The target is a cyclin-like domain-containing protein from Strongyloidea, or possibly one domain of it: MCSLPGSSTSDGTQGSIHKWYFTKEEANNTASIREHGFTPEKELTYRQQATRFIQVMVDQLNHNVHQRGKISQLCMCAAIMHMHRFFCFHSFKFFDYRDVAAACLFLAGKSEECPRKLELIVRVWWAKKFERHPNIPSNNHYIEAAQLIVQLENVILQTIGAFTFLTHKSS

The starting design is a 68-residue minibinder: MKLSKEKKKAFKSLLSKFSKAFTSGDLSLEELEIHYQLNSKAISILYDDDDDDDSDELIEKMEEFLSQ

Co-folded model of the target and the binder:
Amino acid sequence: MCSLPGSSTSDGTQGSIHKWYFTKEEANNTASIREHGFTPEKELTYRQQATRFIQVMVDQLNHNVHQRGKISQLCMCAAIMHMHRFFCFHSFKFFDYRDVAAACLFLAGKSEECPRKLELIVRVWWAKKFERHPNIPSNNHYIEAAQLIVQLENVILQTIGAFTFLTHKSS
Amino acid sequence: MKLSKEKKKAFKSLLSKFSKAFTSGDLSLEELEIHYQLNSKAISILYDDDDDDDSDELIEKMEEFLSQ
Repeated sequence: MCSLPGSSTSDGTQGSIHKWYFTKEEANNTASIREHGFTPEKELTYRQQATRFIQVMVDQLNHNVHQRGKISQLCMCAAIMHMHRFFCFHSFKFFDYRDVAAACLFLAGKSEECPRKLELIVRVWWAKKFERHPNIPSNNHYIEAAQLIVQLENVILQTIGAFTFLTHKSS
Repeated sequence: MKLSKEKKKAFKSLLSKFSKAFTSGDLSLEELEIHYQLNSKAISILYDDDDDDDSDELIEKMEEFLSQ
């Protein structure tokens, strides 16, 4: 389990636009709750399922891997953090949490210097998502599946990279 | 209910066209979000079998996206 210590003790005087660190009220008022009828309990359940899907992927990616080559707890926690940030701004109604989980893990691997090849991420994600058809049937289908994960990574990067850029601006 | 052979062919053709639209690199963030939503649903219809059976509506929405 990853915990985010943390905080930003720096919530001083901010205007509305450069604030990505929402207040407690704003954190309880996510897109799923505000616009799409989720109760806070349902939203929490979906966040827990997304976290579990990341954990399931990491377990599979680490299967039969020497300890030194395993995906670290730090990398997994970074992926989980990206998922939580993403779903502050986007609804579970429109973004499948399993797809977001895979894209966040791919992104976190690159940013935490623990990269996995896209093909491995895509094949593990596919197998855990499509239980009746766990093997991607052809190279052409692989390319299309991989592009779905890459396009979602793009959306995630534009969502959280803008806020990361704003917070990193302190000099 | 299983997808007909003709609809499977239509979805595979549309997915190929969606792939080309993505690689063009000119989609705005809003367009990328819509592209993802349609793309993901089409893949799920082809490979999950448990679908909502609104496949005709999805085909229409995918064609509409490509026409813009």

The target site combines helical residues, including Asp99, Trp126, Leu148 and Gln151, with loop residues such as Phe94, Phe95 and Phe130. The binder meets it mainly through its second helix. Below, residues numbered 90 or above are the target's, and the rest are the binder's. Every structure and outcome here is computed, and none has been measured at the bench.

## Position 43

Ile43, on the binder's second helix, rests against the target's Trp126, Phe130 and Leu148. What happens when I43F puts a ring there?

The mutant ranks better and becomes the running best. Phe43 keeps Trp126 and Leu148, trading Phe130 for Glu144 and Ala145, while Tyr47 gains contact with His133. The broader side chain probably fills this largely nonpolar hollow more fully.

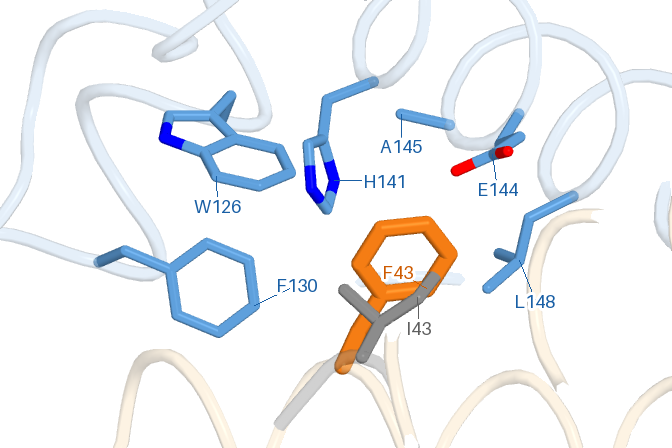
I43F among Trp126, Phe130 and Leu148, with the old side chain gray, the new one orange and the target's residues blue. Only one of the repeated predictions is pictured each time, with dashes for its possible hydrogen bonds; the description keeps to bonds found in a majority of the models.

## Positions 12 and 47

Lys12, on the first helix, only grazes His141. Tyr47, at the end of the second, lies against Trp126, Phe130, His133, Pro137 and His141, and hydrogen-bonds to His141. How do K12R and Y47K fare together?

They rank far worse, and the mutant cannot be placed on the target with confidence. Losing the well-surrounded tyrosine is the likelier cause, though the mutations are not separated.

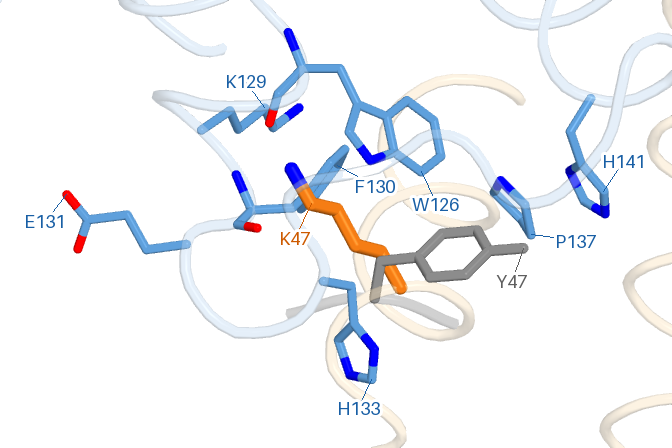
Y47K, laid onto the earlier design's pose, near Trp126, Phe130 and His141.

## Tryptophan at 47

Y47W keeps an aromatic side chain in Tyr47's cluster of target rings. Can tryptophan stand in for tyrosine?

It ranks far worse, with no dependable pose. The larger ring system may fit poorly, and it lacks the hydroxyl that presumably bonds to His141.

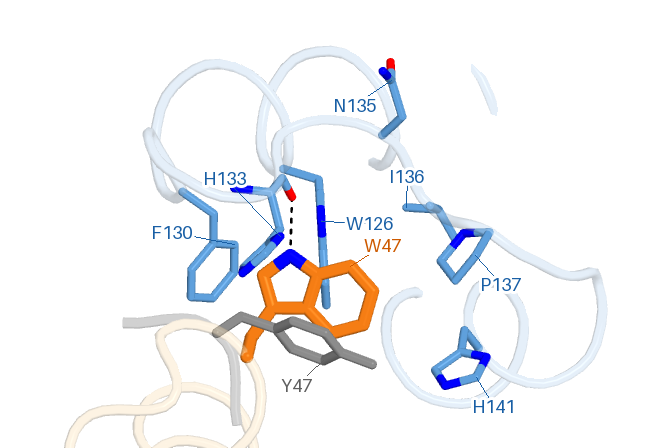
Y47W near Trp126, Phe130, Pro137 and His141.

## Arginine at 47

Arginine can stack on aromatic rings and donate hydrogen bonds. What does Y47R make of Tyr47's place beside Trp126, Phe130 and His141?

This mutant ranks far worse too, and its placement is uncertain. A flexible, charged side chain seems a poor substitute for the neutral ring.

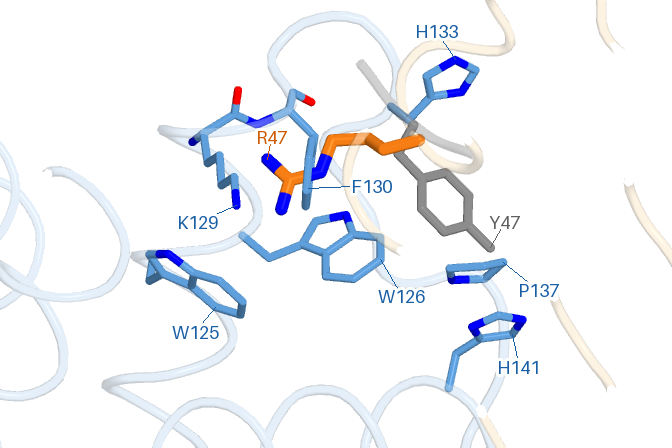
Y47R, laid onto the earlier design's pose, near Trp126, Phe130 and His141.

## Positions 32 and 44

On the second helix, Leu32 just brushes Val155 and Gln158, and Ser44 hardly reaches Lys129 and Phe130. What comes of L32K with S44N?

The pair ranks far better, and both mutations enter the running best. Lys32 makes a backbone hydrogen bond with Gln151, and Asn44 bonds to Asp96 and Lys129. Glu33 also picks up His90, while Phe22 leaves Val150. Asparagine's longer reach and its ability to both donate and accept hydrogen bonds plausibly help, but neither mutation can be credited alone.

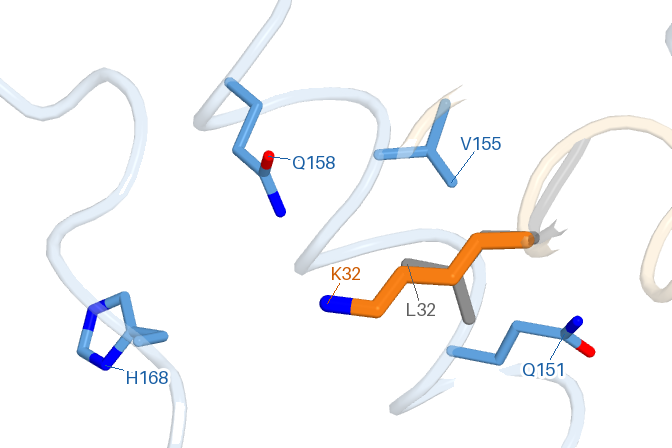
L32K near Gln151, Val155 and Gln158.

## Positions 32 and 36

Lys32 has its backbone bond with Gln151. Tyr36, mid-helix, sits against Phe95, Asp99, Leu148, Gln151 and Leu152, and hydrogen-bonds to Asp99 and the backbone of Asp96. K32R keeps a charge, and Y36F removes a hydroxyl. How much do such small changes matter?

The mutant ranks far worse. Arg32 keeps the backbone bond and Phe36 keeps the packing, but the tyrosine's hydrogen bonds vanish. Leu29 also loses Val155, and Glu33 loses His90. The missing hydroxyl is the natural suspect, although K32R may contribute.

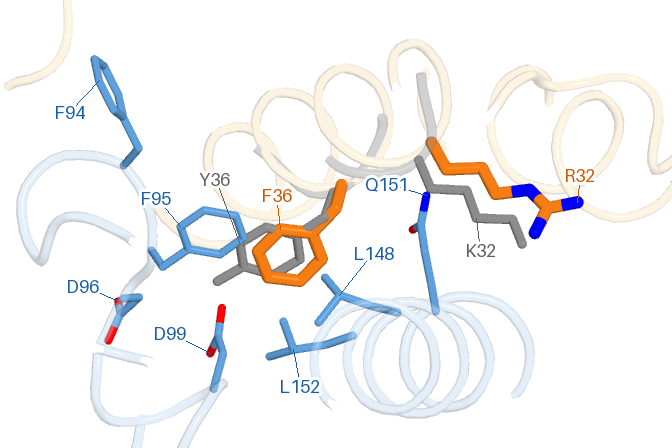
Y36F, made together with K32R, near Phe95, Asp96, Asp99 and Leu148.

## Tryptophan at 35

His35, on the second helix, touches Gln151 and hydrogen-bonds to it. Is the larger ring of H35W worth putting that bond at risk?

It ranks better, and Trp35 is carried forward. The bond goes, but the new ring spreads across Gln147, Leu148 and Gln151. Lys32 now leans on Gln151, and Glu33 no longer rests on His90. Wider coverage of the target helix apparently outweighs the lost bond.

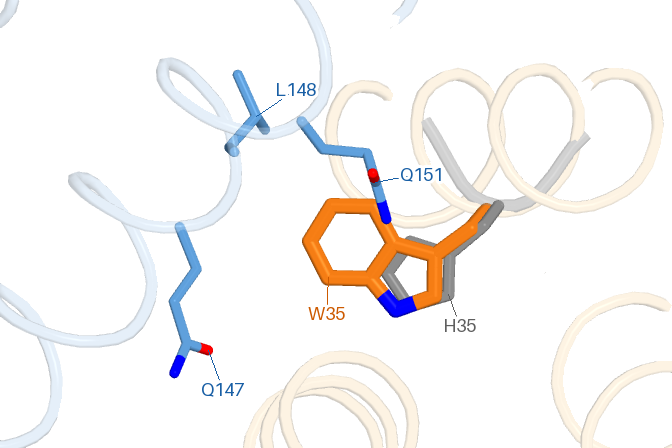
H35W beside Gln147, Leu148 and Gln151.

## Serine at 33

Glu33, early in the second helix, lies against Phe95 and Val155. What does shortening it with E33S do?

The ranking barely moves, so the running best stands. Ser33 only skims those residues, which suggests that the glutamate's packing contributes little.

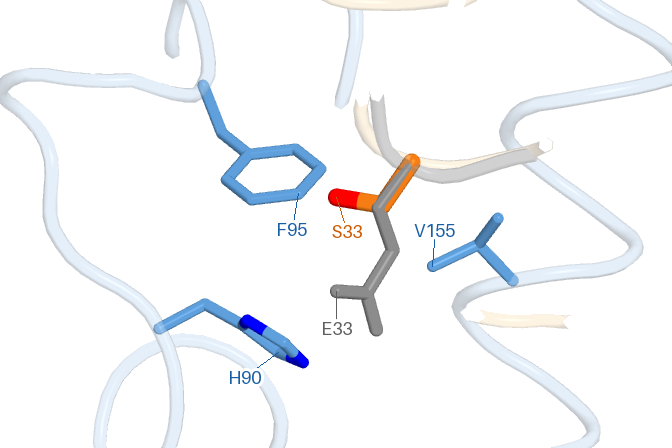
E33S near His90, Phe95 and Val155.

## Glutamine at 33

E33Q keeps the length with which Glu33 reaches Phe95 and Val155 but removes its charge. Does the charge count?

The mutant ranks about level and is not kept. Gln33 touches the same residues, so the negative charge appears dispensable.

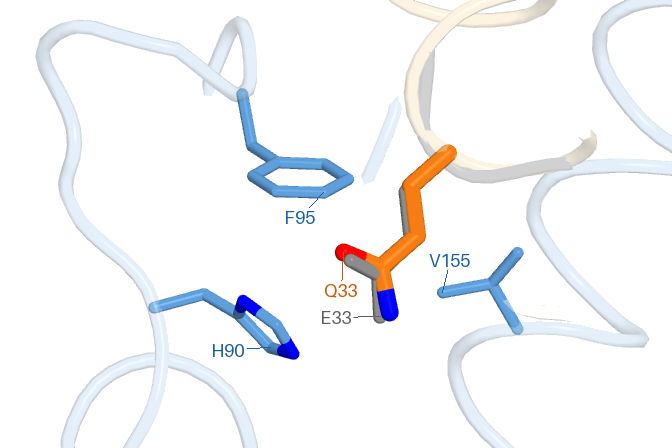
E33Q near His90, Phe95 and Val155.

## Position 48

Asp48, in the loop after the second helix, touches Phe130 and forms a salt bridge with Arg98 in the running best. How does the nonpolar swap D48V do?

It ranks far worse. Val48 holds no lasting contact, and the bonds from Ser40 to Asp99 and from Asn44 to Asp96 and Lys129 disappear as well. The salt bridge may help hold this whole polar stretch in position.

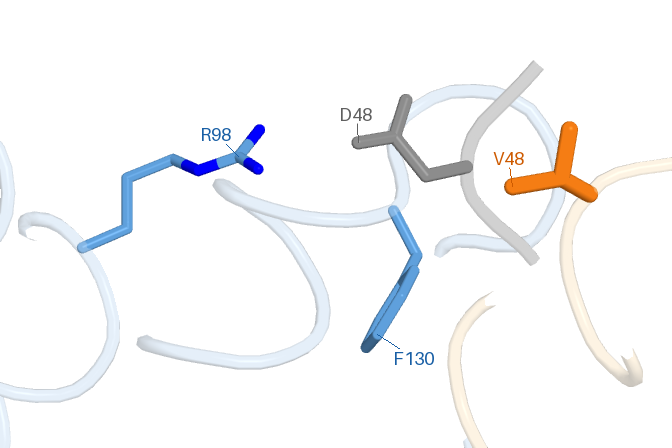
D48V near Arg98 and Phe130.

## Serine at 35

Trp35 covers Gln147, Leu148 and Gln151. What if W35S puts a small polar side chain there?

The result ranks worse. Ser35 scarcely reaches Gln151, and a new bond from Lys32 to Asn154 does not make up the difference. As with the change from histidine, covered surface seems to be what counts here.

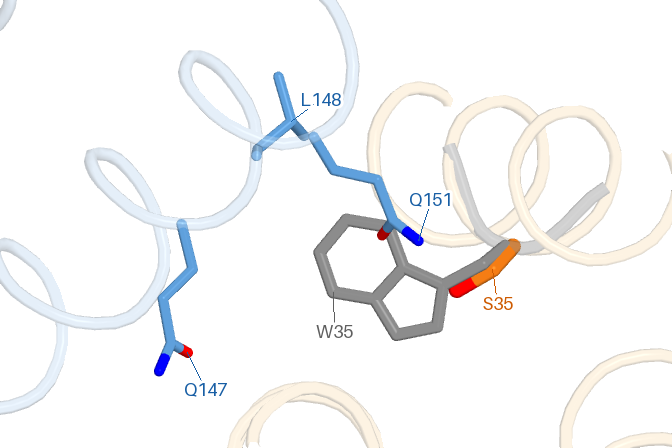
W35S beside Gln147, Leu148 and Gln151.

## Positions 15 and 47

Leu15, on the first helix, lightly brushes His141 and Glu144, while Tyr47 fills its cluster of rings and bonds to His141. Where does L15H with Y47V land?

This mutant ranks worse. His15 settles against Glu144 and Phe43 gains Phe130, but Val47 reaches only Trp126 and Phe130. The Ser40–Asp99, Asn44–Asp96 and Asp48–Arg98 links are lost too. Valine probably preserves part of the nonpolar fit without tyrosine's reach, though the effect of L15H is not isolated.

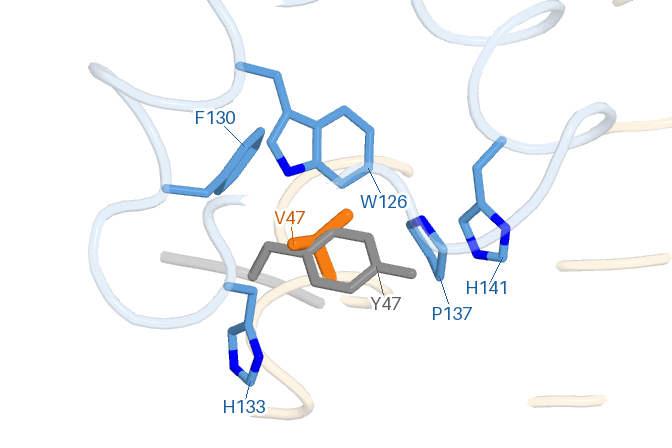
Y47V among Trp126, Phe130, His133, Pro137 and His141.

## Positions 33 and 48

Glu33 touches Phe95 and Val155, and Asp48 pairs with Arg98 beside Phe130. Can E33Y offset D48V when they are made together?

The combination ranks far worse. Tyr33 keeps the old contacts, adds packing on His90 and bonds to His90 and Thr159. Val48 touches Phe130 but cannot form the salt bridge, and contacts shift around Phe22, Leu29 and Lys32. D48V alone ranks far worse, so it could explain the drop, leaving the value of Tyr33 unknown.

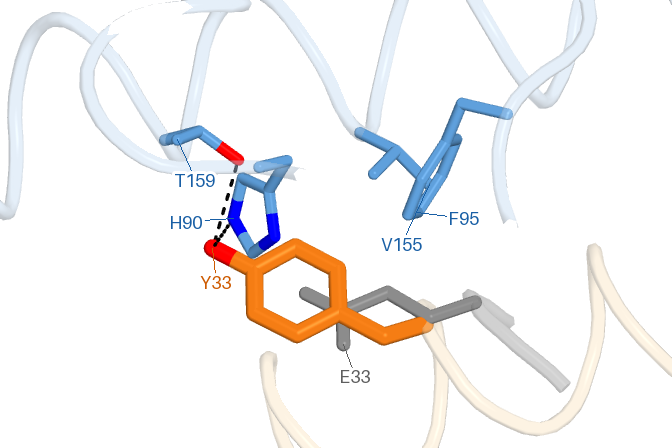
E33Y near His90, Phe95, Val155 and Thr159.

## Position 22

Phe22, on the first helix, rests on Gln147, Val150 and Gln151. What follows when F22N replaces its ring with an amide?

The mutant ranks much the same, and Phe22 stays. Asn22 gives up the packing but hydrogen-bonds to Gln151, perhaps an even exchange on this partly polar surface.

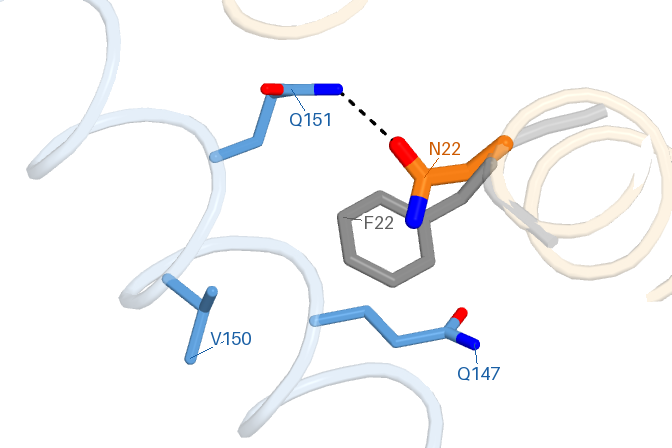
F22N near Gln147, Val150 and Gln151.

## Position 37

Gln37, on the second helix, lies against Phe94. How does Q37Y fare, offering that ring an aromatic partner?

It ranks worse. Tyr37 still touches only Phe94, and although Thr23 gains a bond to Gln147, Leu29 loses Val155 and Glu33 loses Phe95. The bulkier side chain may nudge the start of the helix away from the target.

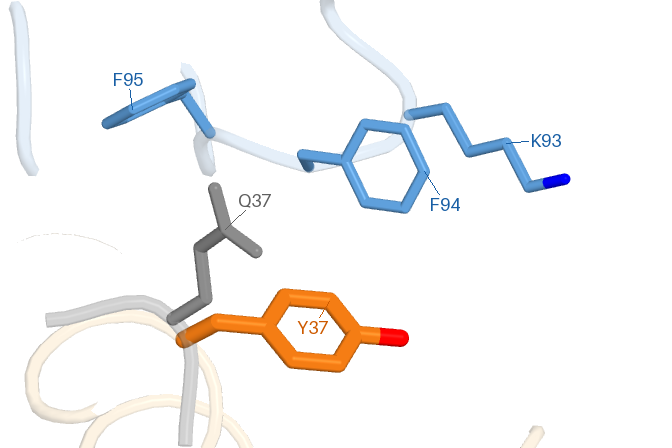
Q37Y near Lys93, Phe94 and Phe95.

## Position 23

Thr23, on the first helix, is at the very edge of contact with Gln147. Does the longer arginine of T23R change anything?

The ranking is essentially unchanged, and the mutation is dropped. Arg23 also just grazes Gln147, so its length and charge seem to go unused.

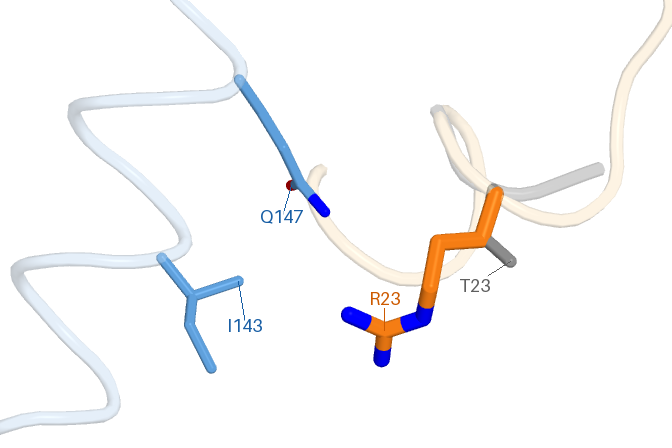
T23R near Ile143 and Gln147.

## Tyrosine at 32

Lys32 leans on Gln151. What does K32Y do with a ring in that spot?

The mutant ranks far worse and has no trustworthy pose. A rigid ring may crowd a space that a flexible chain tolerates, but the lysine's modest contact does not explain so large a fall.

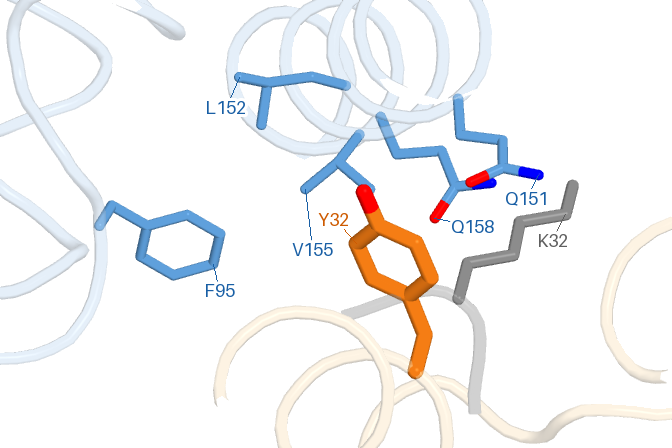
K32Y near Gln151, Val155 and Gln158.

## Positions 22 and 43

Phe22 touches Gln147, Val150 and Gln151, and Phe43 now lies among Trp126, His141, Glu144, Ala145 and Leu148. What happens when F22Y and F43Y give each a hydroxyl?

The mutant ranks about even with the running best, which stays. Tyr22 loses Val150. Tyr43 keeps Trp126 and Leu148 and bonds to the backbone of Ala145, while Tyr47 loses Pro137 and His141. Gains and losses may cancel, though the separate effects are unknown.

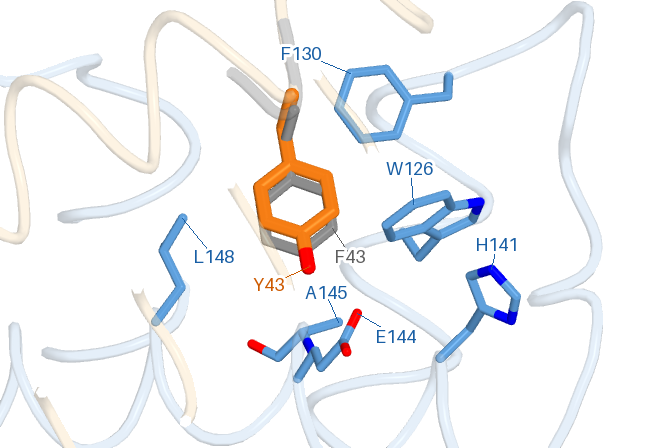
F43Y near Trp126, His141, Ala145 and Leu148.

## What this target wants

The best design overall carries L32K, H35W, I43F and S44N. It ranks far better than the start, and its interface is predicted with confidence: MKLSKEKKKAFKSLLSKFSKAFTSGDLSLEEKEIWYQLNSKAFNILYDDDDDDDSDELIEKMEEFLSQ

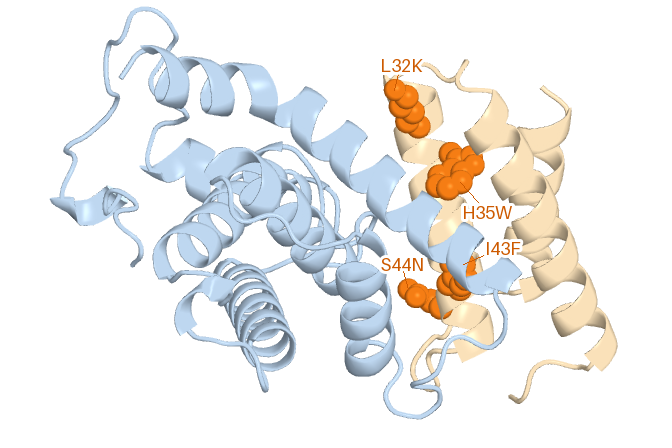
The final complex, with the target pale blue, the binder pale orange and the side chains that differ from the start as orange spheres.

The predictions favor an interface carried by aromatic side chains on the binder's second helix. Position 35 does best with a broad tryptophan over Gln147, Leu148 and Gln151, and position 43 with a ring against Trp126 and Leu148. Tyrosine is favored at 47, where it packs among target rings and bonds to His141. It also appears to suit 36, where it bonds to Asp96 and Asp99, although that evidence comes from a paired mutation.

Beside these rings, the models favor polar partners for the target's charged residues: aspartate at 48 for Arg98, asparagine at 44 for Asp96 and Lys129, and the untested serine at 40 for Asp99. The gain with Asn44 comes jointly with lysine at 32. Positions 22, 23 and 33 look more forgiving.

The predictions argue against replacing Tyr47, even with another aromatic residue, and against giving up the salt bridge at 48, shrinking Trp35 or putting tyrosine at 32 or 37. Added bulk is expected to help binding only where the target has room and a suitable surface to receive it.